Side-chain swaps in a nanobody against desulfoferrodoxin

The starting design is a 113-residue nanobody (VHH) directed at desulfoferrodoxin from Bacillota. All structures and binding effects here are predictions from modelled interfaces, not measurements.

Target: MAEALQVSIAELLTGDVVKNENISGNMKKMSFYVCPICANVIQSVGEGAFCCCGITLPRLEEEEKDDIHMPQVEVMDGEFHVFLEHEMTKEHYISFFAYVTSNYAQFVKLYPEQNAECRFTRRGHGAVYAYCNRHGLYKVLV

Starting binder: QVQLVESGGGLVQPGRSLRLSCAASGYAISELVMAWYRQAPGKQRELVASIFRSGKTNYADSVKGRFTISRDNGKNTVYLQMNSLKPEDTAVYYCNVRYYDYWGQGTQVTVSS

This is the structural model for those sequences.
């Protein structure tokens, strides 16, 4: 009875336990990954290793606040109107907005030659993200 | 159009150091997020270090404390100082404008006795 295996084979071979800490993952810690080659976007609730186009994609880190990339959020009946005055060319554009709460995420993919704007259904306190394909990921709390 | 040229790779013994350089032209690196990636034979290309527009840096866990990314905006050049090199650091090292499909040709680093 005392020899019930409580460890993985990897732990027995290496002496270390190596595992992701996703069991108690928090939706507010959602991660974003983008492929620099094909512009694919991957969203995950927990940690993991994700590859695209021969590249192990690094997790996007939030950029420091600046005067240019902070998404503007207007509160409306039942909605957030999210917008950003920003270049929207093929080479330089806001690629997505996302709204993430403790148990919901809403994602809007944007494309060149449109306005950088969207609407989200309000689902409580959380974060709104904007991703610029040249300058990275920006976050505001709502 | 950005052009990136890496240099400084070579064959070194474990425990030694190398400094890689990435000379950029066509755009000011002060306005970009710059990165070093590496690719070992048979493996995916992986991020080693990033330097952000603010000057903040980030490193892969496998190189923290040993590698330092830096830049000289006046020379439009990004550096990777690699100390305490190990055989598992053997790879082709690529300079990259983070988030874009702009890469240099790569420079080989081989760590072996």
């Amino acid at each position: 009875m005392a020899e019930a295996l409580q460890v993985s084979i990897a732990e027995l071979l290496t002496g270390d336990v190596v595992k992701n800490e996703n069991i108690s993952g928090n939706m507010k810690k959602m991660s974003f990954y983008v492929c620099p080659i094909c512009a694919n976007v991957i969203q995950s609730v927990g940690e993991g290793a994700f590859c695209c186009c021969g590249i192990t994609l690094p997790r996007l880190e939030e950029e420091e606040k600046d005067d240019i990339h902070m998404p503007q959020v207007e509160v409306m009946d039942g909605e957030f109107h999210v917008f950003l005055e920003h270049e929207m060319t093929k080479e330089h554009y806001i690629s997505f907005f996302a709204y993430v709460t403790s148990n919901y995420a809403q994602f809007v993919k944007l494309y060149p030659e449109q306005n950088a704007e969207c609407r989200f259904t309000r689902r409580g306190h959380g974060a709104v993200y904007a991703y610029c394909n040249r300058h990275g990921l920006y976050k505001v709390l709502v | 159009q950005v052009q990136l040229v890496e240099s400084g790779g070579g064959l070194v013994q474990p425990g030694r150091s190398l400094r890689l350089s990435c000379a950029a032209s066509g755009y000011a690196i002060s306005e970009l997020v710059m990165a070093w990636y590496r690719q070992a034979p048979g493996k995916q290309r992986e991020l080693v270090a990033s330097i952000f527009r603010s000057g903040k840096t980030n490193y892969a866990d496998s190189v923290k404390g040993r590698f330092t990314i830096s830049r000289d905006n006046g020379k439009n050049t990004v550096y990777l100082q690699m100390n305490s090199l190990k055989p598992e650091d053997t790879a082709v090292y690529y300079c990259n404008v983070r988030y874009y499909d702009y890469w240099g040709q790569g420079t080989q680093v081989t760590v072996s006795s």

Residues are numbered sequentially along each chain, not by an antibody scheme. The binder's CDR3 lies against the target's P36, I37 and Y131 to G136, while its CDR2 faces an acidic loop running from E61 to D66. Framework residues rest on the target between C51 and P58, where the binder's R45 forms backbone hydrogen bonds with G54 and T56. Each variant is compared with the baseline, the best design so far.

1. Q: Suppose K56->R/Y100->I/D101->E were introduced into the binder. What would happen to its predicted binding? A: It would probably weaken greatly. The binder's Y100 hydrogen-bonds to the target's R134 and E91 backbone, which isoleucine's side chain cannot do, and D101 sits against P36 and I37. The variant has no reliable pose, and no single swap can be blamed.

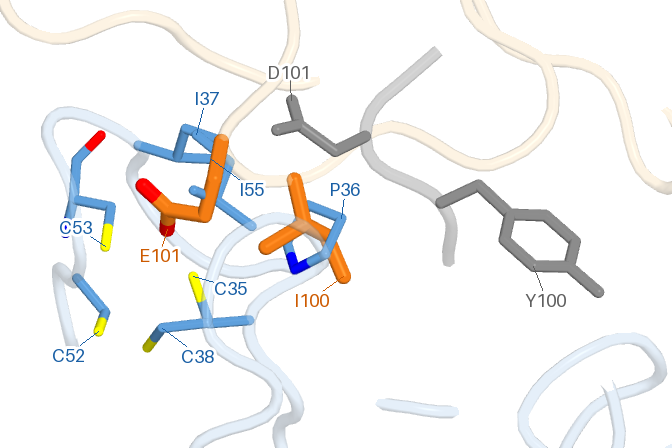
Y100->I/D101->E overlaid on the baseline pose near target P36 and I37, with old side chains gray, new ones orange and target residues blue. These views use one predicted model apiece and draw its polar contacts as dashes; the text follows the consensus of the predictions, so the two can differ.

2. Q: If R98->K were made, would you expect a stronger or weaker binder? A: Much weaker, by prediction. In CDR3, R98 rests against the target's P58; with lysine, the model cannot place the binder confidently. The charge is unchanged, so arginine's reach or flat end may matter.

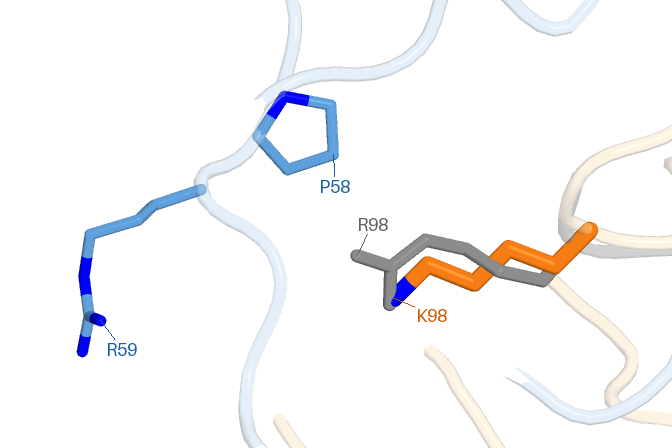
R98->K beside target P58 and R59.

3. Q: Does R53->T/R98->S/Y99->K make the modelled binder stick better? A: No, predicted binding is far worse. The swaps remove R53's salt bridge to the target's D66, R98's contact with P58, and the Y99 ring nestled among L60, Y131, H135 and G136. No dependable pose remains, and any of these losses could contribute.

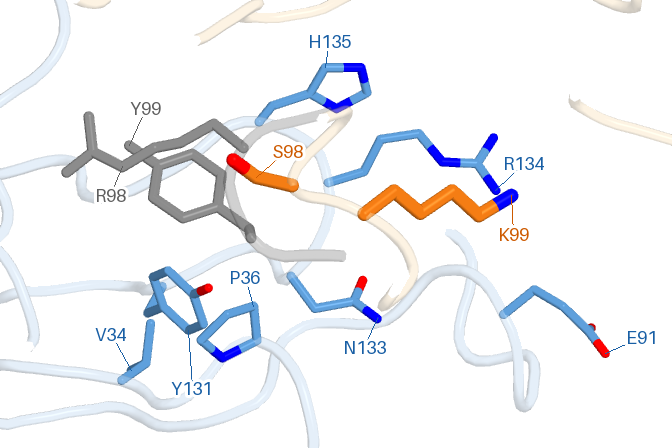
Y99->K/R98->S overlaid on the baseline pose near target Y131, R134 and H135.

4. Q: Is E31->T/K56->R neutral for predicted binding? A: No, it is highly detrimental. The binder's E31, in CDR1, only grazes the target's H135, and K56, in CDR2, has no steady partner. Such slight contacts do not explain why the pose becomes uncertain.

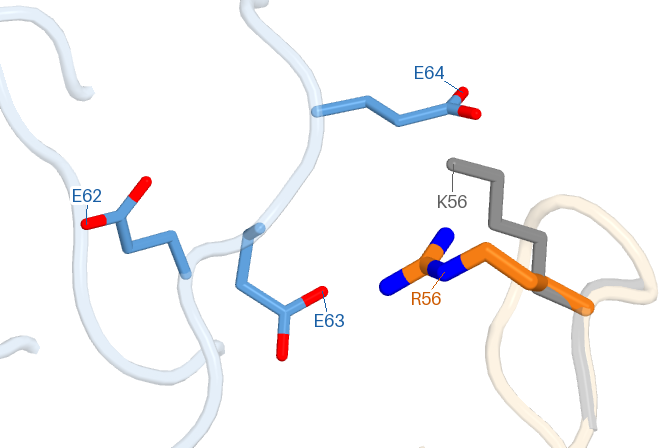
K56->R overlaid on the baseline pose near target E62, E63 and E64.

5. Q: Is this binder improved by R98->F/Y99->I/D101->M? A: It appears not; predicted binding worsens sharply. These greasy CDR3 replacements yield no convincing pose. Isoleucine lacks both Y99's ring and the hydroxyl that bonds to the target's E63, a plausible cost that cannot be separated from the other swaps.

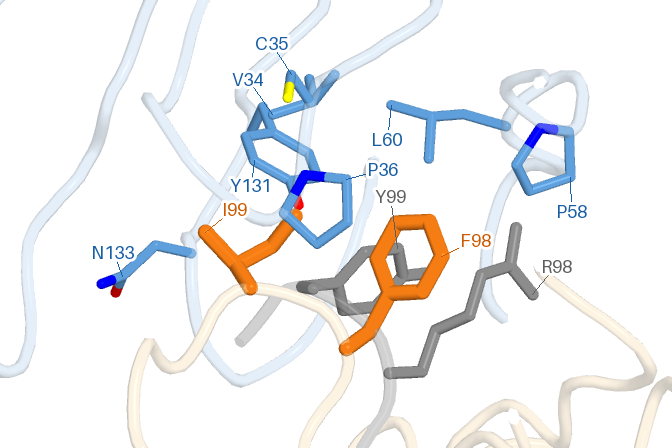
Y99->I/R98->F near target P36, P58, L60 and Y131.

6. Q: What does K56->F do to the computed strength of the complex? A: It weakens it greatly. The binder's K56 has no lasting contact, yet phenylalanine leaves the pose unresolved. Perhaps a positive charge near the target's acidic loop helps even without a fixed partner.

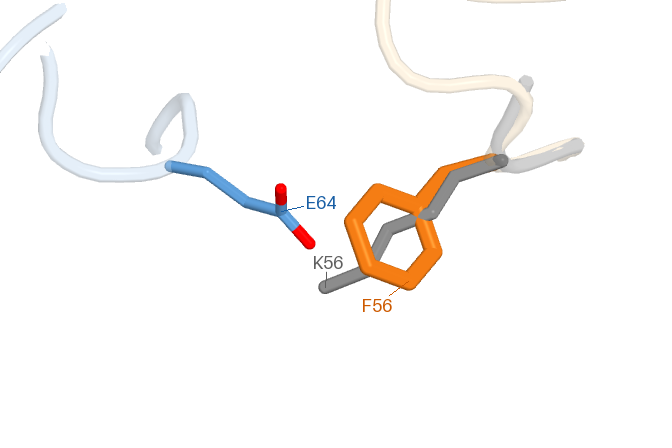
K56->F overlaid on the baseline pose near target E64.

7. Q: Suppose F52->Y/K56->R were introduced. What would happen to predicted binding? A: Probably little change. In CDR2, Y52 leans on the target's E63 just as phenylalanine does, and R56 only brushes E61 to E64. Both swaps largely preserve the old chemistry, and the baseline stays.

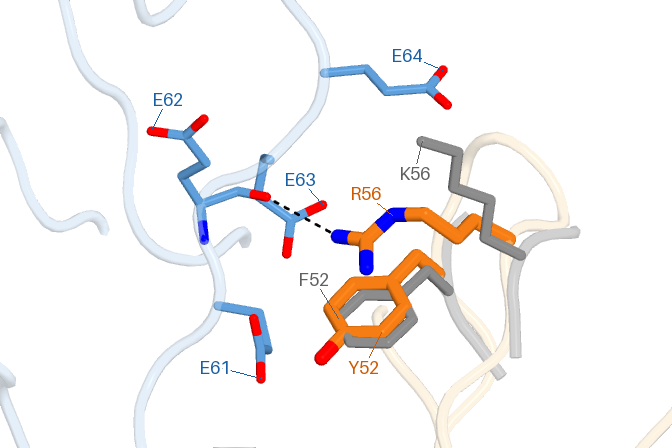
K56->R/F52->Y beside target E61 to E64.

8. Q: If K56->Q were made, would you expect a stronger or weaker binder? A: Much weaker in the model, with no settled pose. Glutamine is polar but uncharged. Together with the phenylalanine result, this suggests that binder position 56 needs its positive charge more than any particular contact.

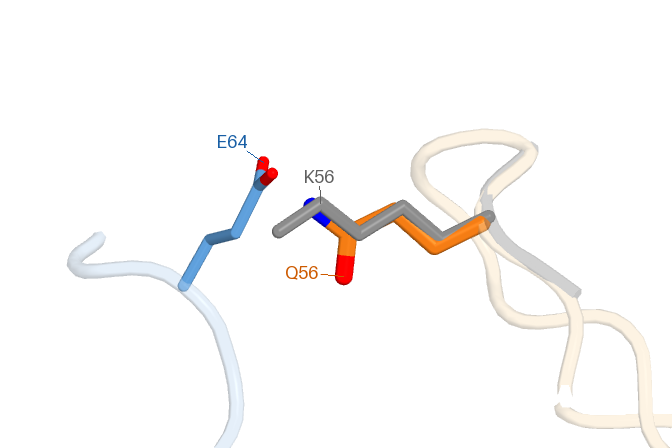
K56->Q overlaid on the baseline pose near target E64.

9. Q: Does Y27->W/Y99->K help the modelled binder hold on? A: No, predicted binding falls steeply, and the pose is uncertain. In CDR1, Y27 only skims the target's R134, whereas Y99 is well embedded. Losing the Y99 ring is the likelier cause, though that swap is not isolated.

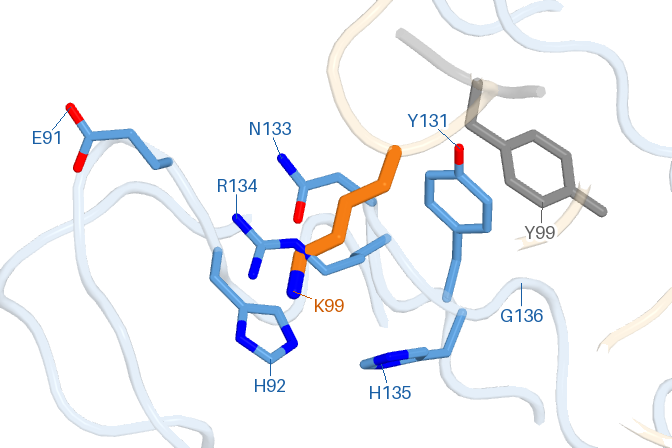
Y99->K overlaid on the baseline pose near target Y131 and N133 to G136.

10. Q: Is V33->H neutral for predicted binding? A: No, it is strongly beneficial. Valine at this CDR1 position hardly reaches the target's E63, while histidine hydrogen-bonds to it. The binder's R45 also gains contact with I55. A longer, polar side chain seems to suit this acidic edge, and the variant becomes the baseline.

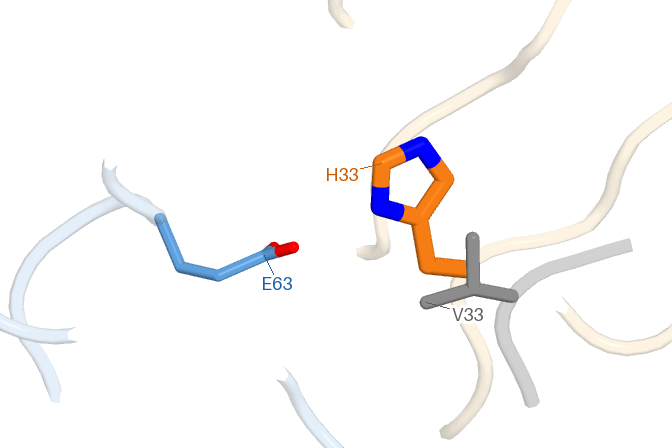
V33->H beside target E63.

11. Q: Is this binder improved by S54->E? A: It appears not; predicted binding is far worse. In CDR2, S54 lightly touches the target's E64. Glutamate there leaves no trustworthy pose, plausibly because the acidic loop repels it.

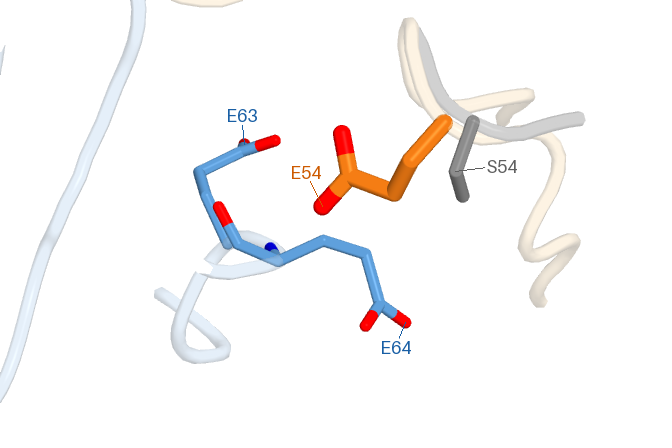
S54->E overlaid on the baseline pose near target E63 and E64.

12. Q: What does S54->Y/R98->W/D101->Y do to the computed strength of the complex? A: It weakens it greatly. Bulky rings replace binder residues near the target's E64, P58 and I37, and R98's hydrogen bond to the R59 backbone is given up. Crowding is possible, but the pose is too uncertain to tell.

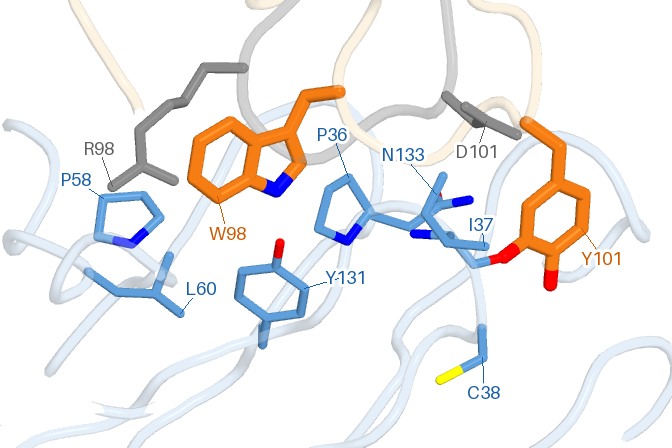
D101->Y/R98->W near target P36, I37 and P58.

13. Q: Suppose K56->R were introduced alone. What would happen to predicted binding? A: Probably little change. Where lysine grazes the target's E61 and E64, arginine forms salt bridges with them and bonds to the E62 backbone. The binder's R98 loses its bond to R59, which may offset the gain. The baseline keeps lysine.

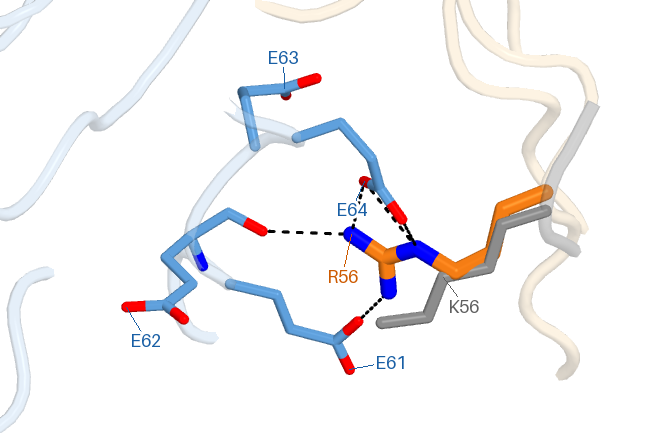
K56->R beside target E61 to E64.

14. Q: If K56->R/Y100->Q/D101->N were made, would you expect a stronger or weaker binder? A: Stronger, by prediction. R56 forms salt bridges with the target's E61 and E63. Q100 retains tyrosine's bond to the E91 backbone and still lies against R134, though without bonding to it, and N101 keeps aspartate's contacts. In CDR1, Y27 now bonds to R134, E31 to H135, and H33 to the H135 backbone instead of E63. The binder's R53 and R98 lose their bonds to Y138 and R59. K56->R alone is neutral, so the CDR3 swaps probably contribute. All three are carried forward.

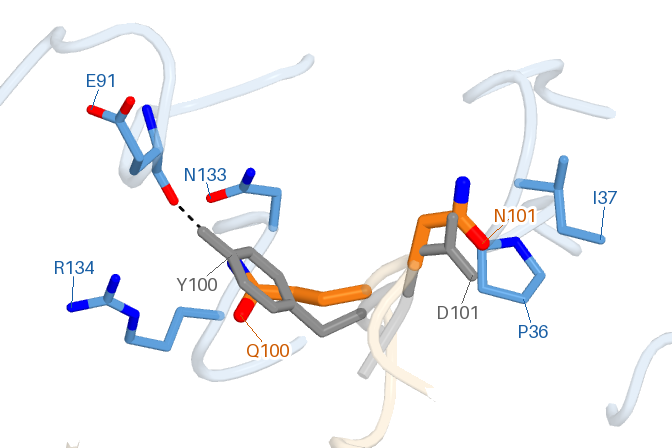
Y100->Q/D101->N near target P36, I37, E91 and R134.

15. Q: Does H33->T/N101->D make the modelled binder stick better? A: No, predicted binding stays roughly level. T33 loses histidine's hold on the target's H135, while D101 keeps the contacts with P36 and I37. Small shifts may compensate: the binder's Y99 takes Q100's place against R134, and Q100 bonds to the N133 backbone. The baseline is unchanged.

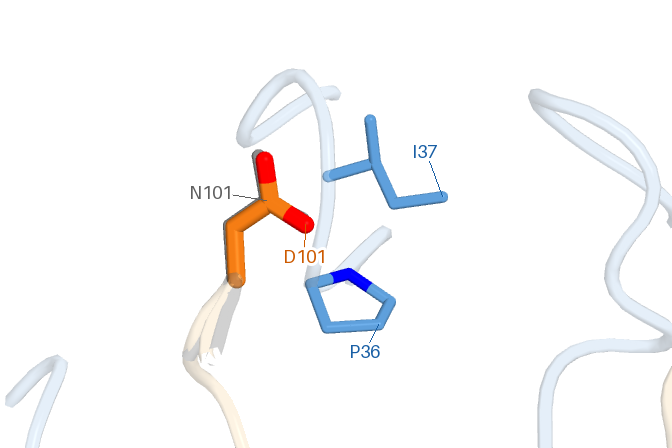
N101->D beside target P36 and I37.

16. Q: Is Y99->F/N101->D neutral for predicted binding? A: No, it is detrimental. F99 occupies the same pocket but cannot hydrogen-bond to the target's E63, and the binder's R56 loses its salt bridge to that residue. D101 keeps its contacts and is tolerated in the previous variant, so the missing hydroxyl is the likelier cause.

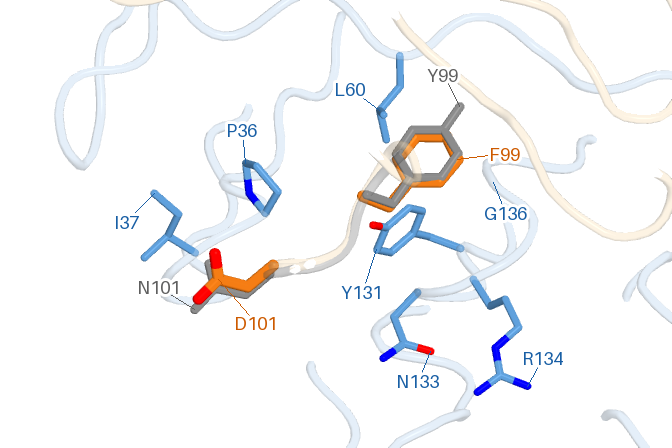
Y99->F/N101->D near target P36, I37, L60 and Y131.

17. Q: Is this binder improved by F52->R/R98->Y? A: It appears so; predicted binding strengthens. R52 keeps phenylalanine's contact with the target's E63 and adds a salt bridge, while Y98, like the arginine in this baseline, only brushes P58 and R134. The binder's S54 now bonds to E64, and R56 rests against E64, giving up its salt bridges. R53 loses a hydrogen bond to H135. The new charge pair may explain the gain, but neither swap is isolated. Both are kept.

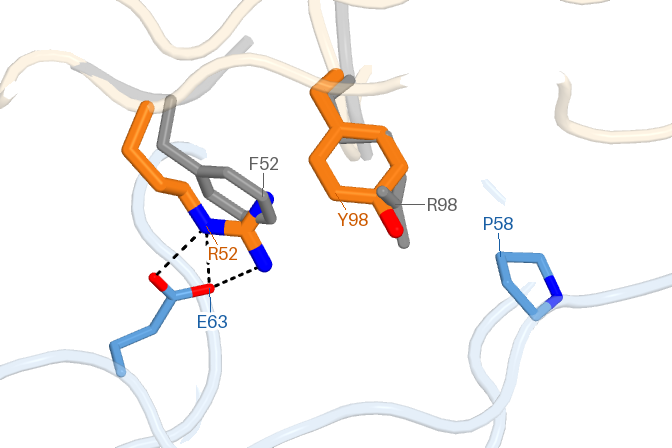
R98->Y/F52->R beside target P58 and E63.

The best design overall carries V33->H/F52->R/K56->R/R98->Y/Y100->Q/D101->N. It is predicted to bind far better than the starting design, with a confidently modelled interface.

Final binder: QVQLVESGGGLVQPGRSLRLSCAASGYAISELHMAWYRQAPGKQRELVASIRRSGRTNYADSVKGRFTISRDNGKNTVYLQMNSLKPEDTAVYYCNVYYQNYWGQGTQVTVSS

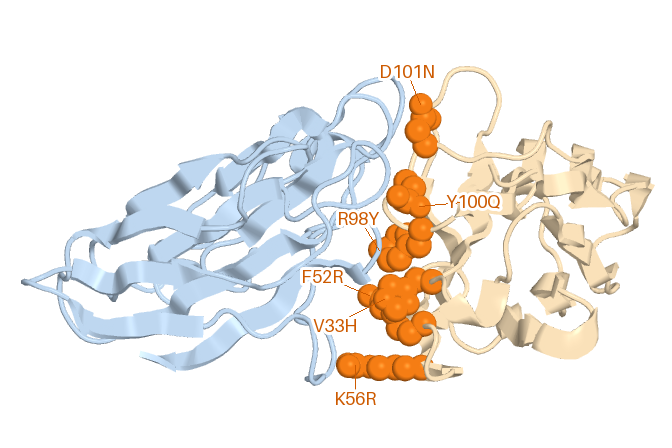
The final complex, with the target pale blue, the binder pale orange and side chains that differ from the start as orange spheres.

The predictions favor a positively charged CDR2 facing the target's acidic loop: arginine at binder positions 52 and 53 to pair with E63 and D66, lysine or arginine at 56, and a small polar serine at 54. They favor tyrosine at 99, with its ring against the target's L60, H135 and G136 and its hydroxyl on E63. Histidine at 33 gives the clearest single gain, although threonine is tolerated in a later combination.

Binder position 100 suits glutamine or tyrosine, which can bond to the target's E91 backbone, and 101 accepts asparagine or aspartate beside P36 and I37. Position 98 works with arginine or, alongside R52, tyrosine. The unswapped framework residues Y37, Q44, R45, L47 and W103 cover the target's surface between C51 and P58. The predictions argue against glutamate at binder position 54, an uncharged residue at 56, lysine at 98 and, less directly, anything but tyrosine at 99.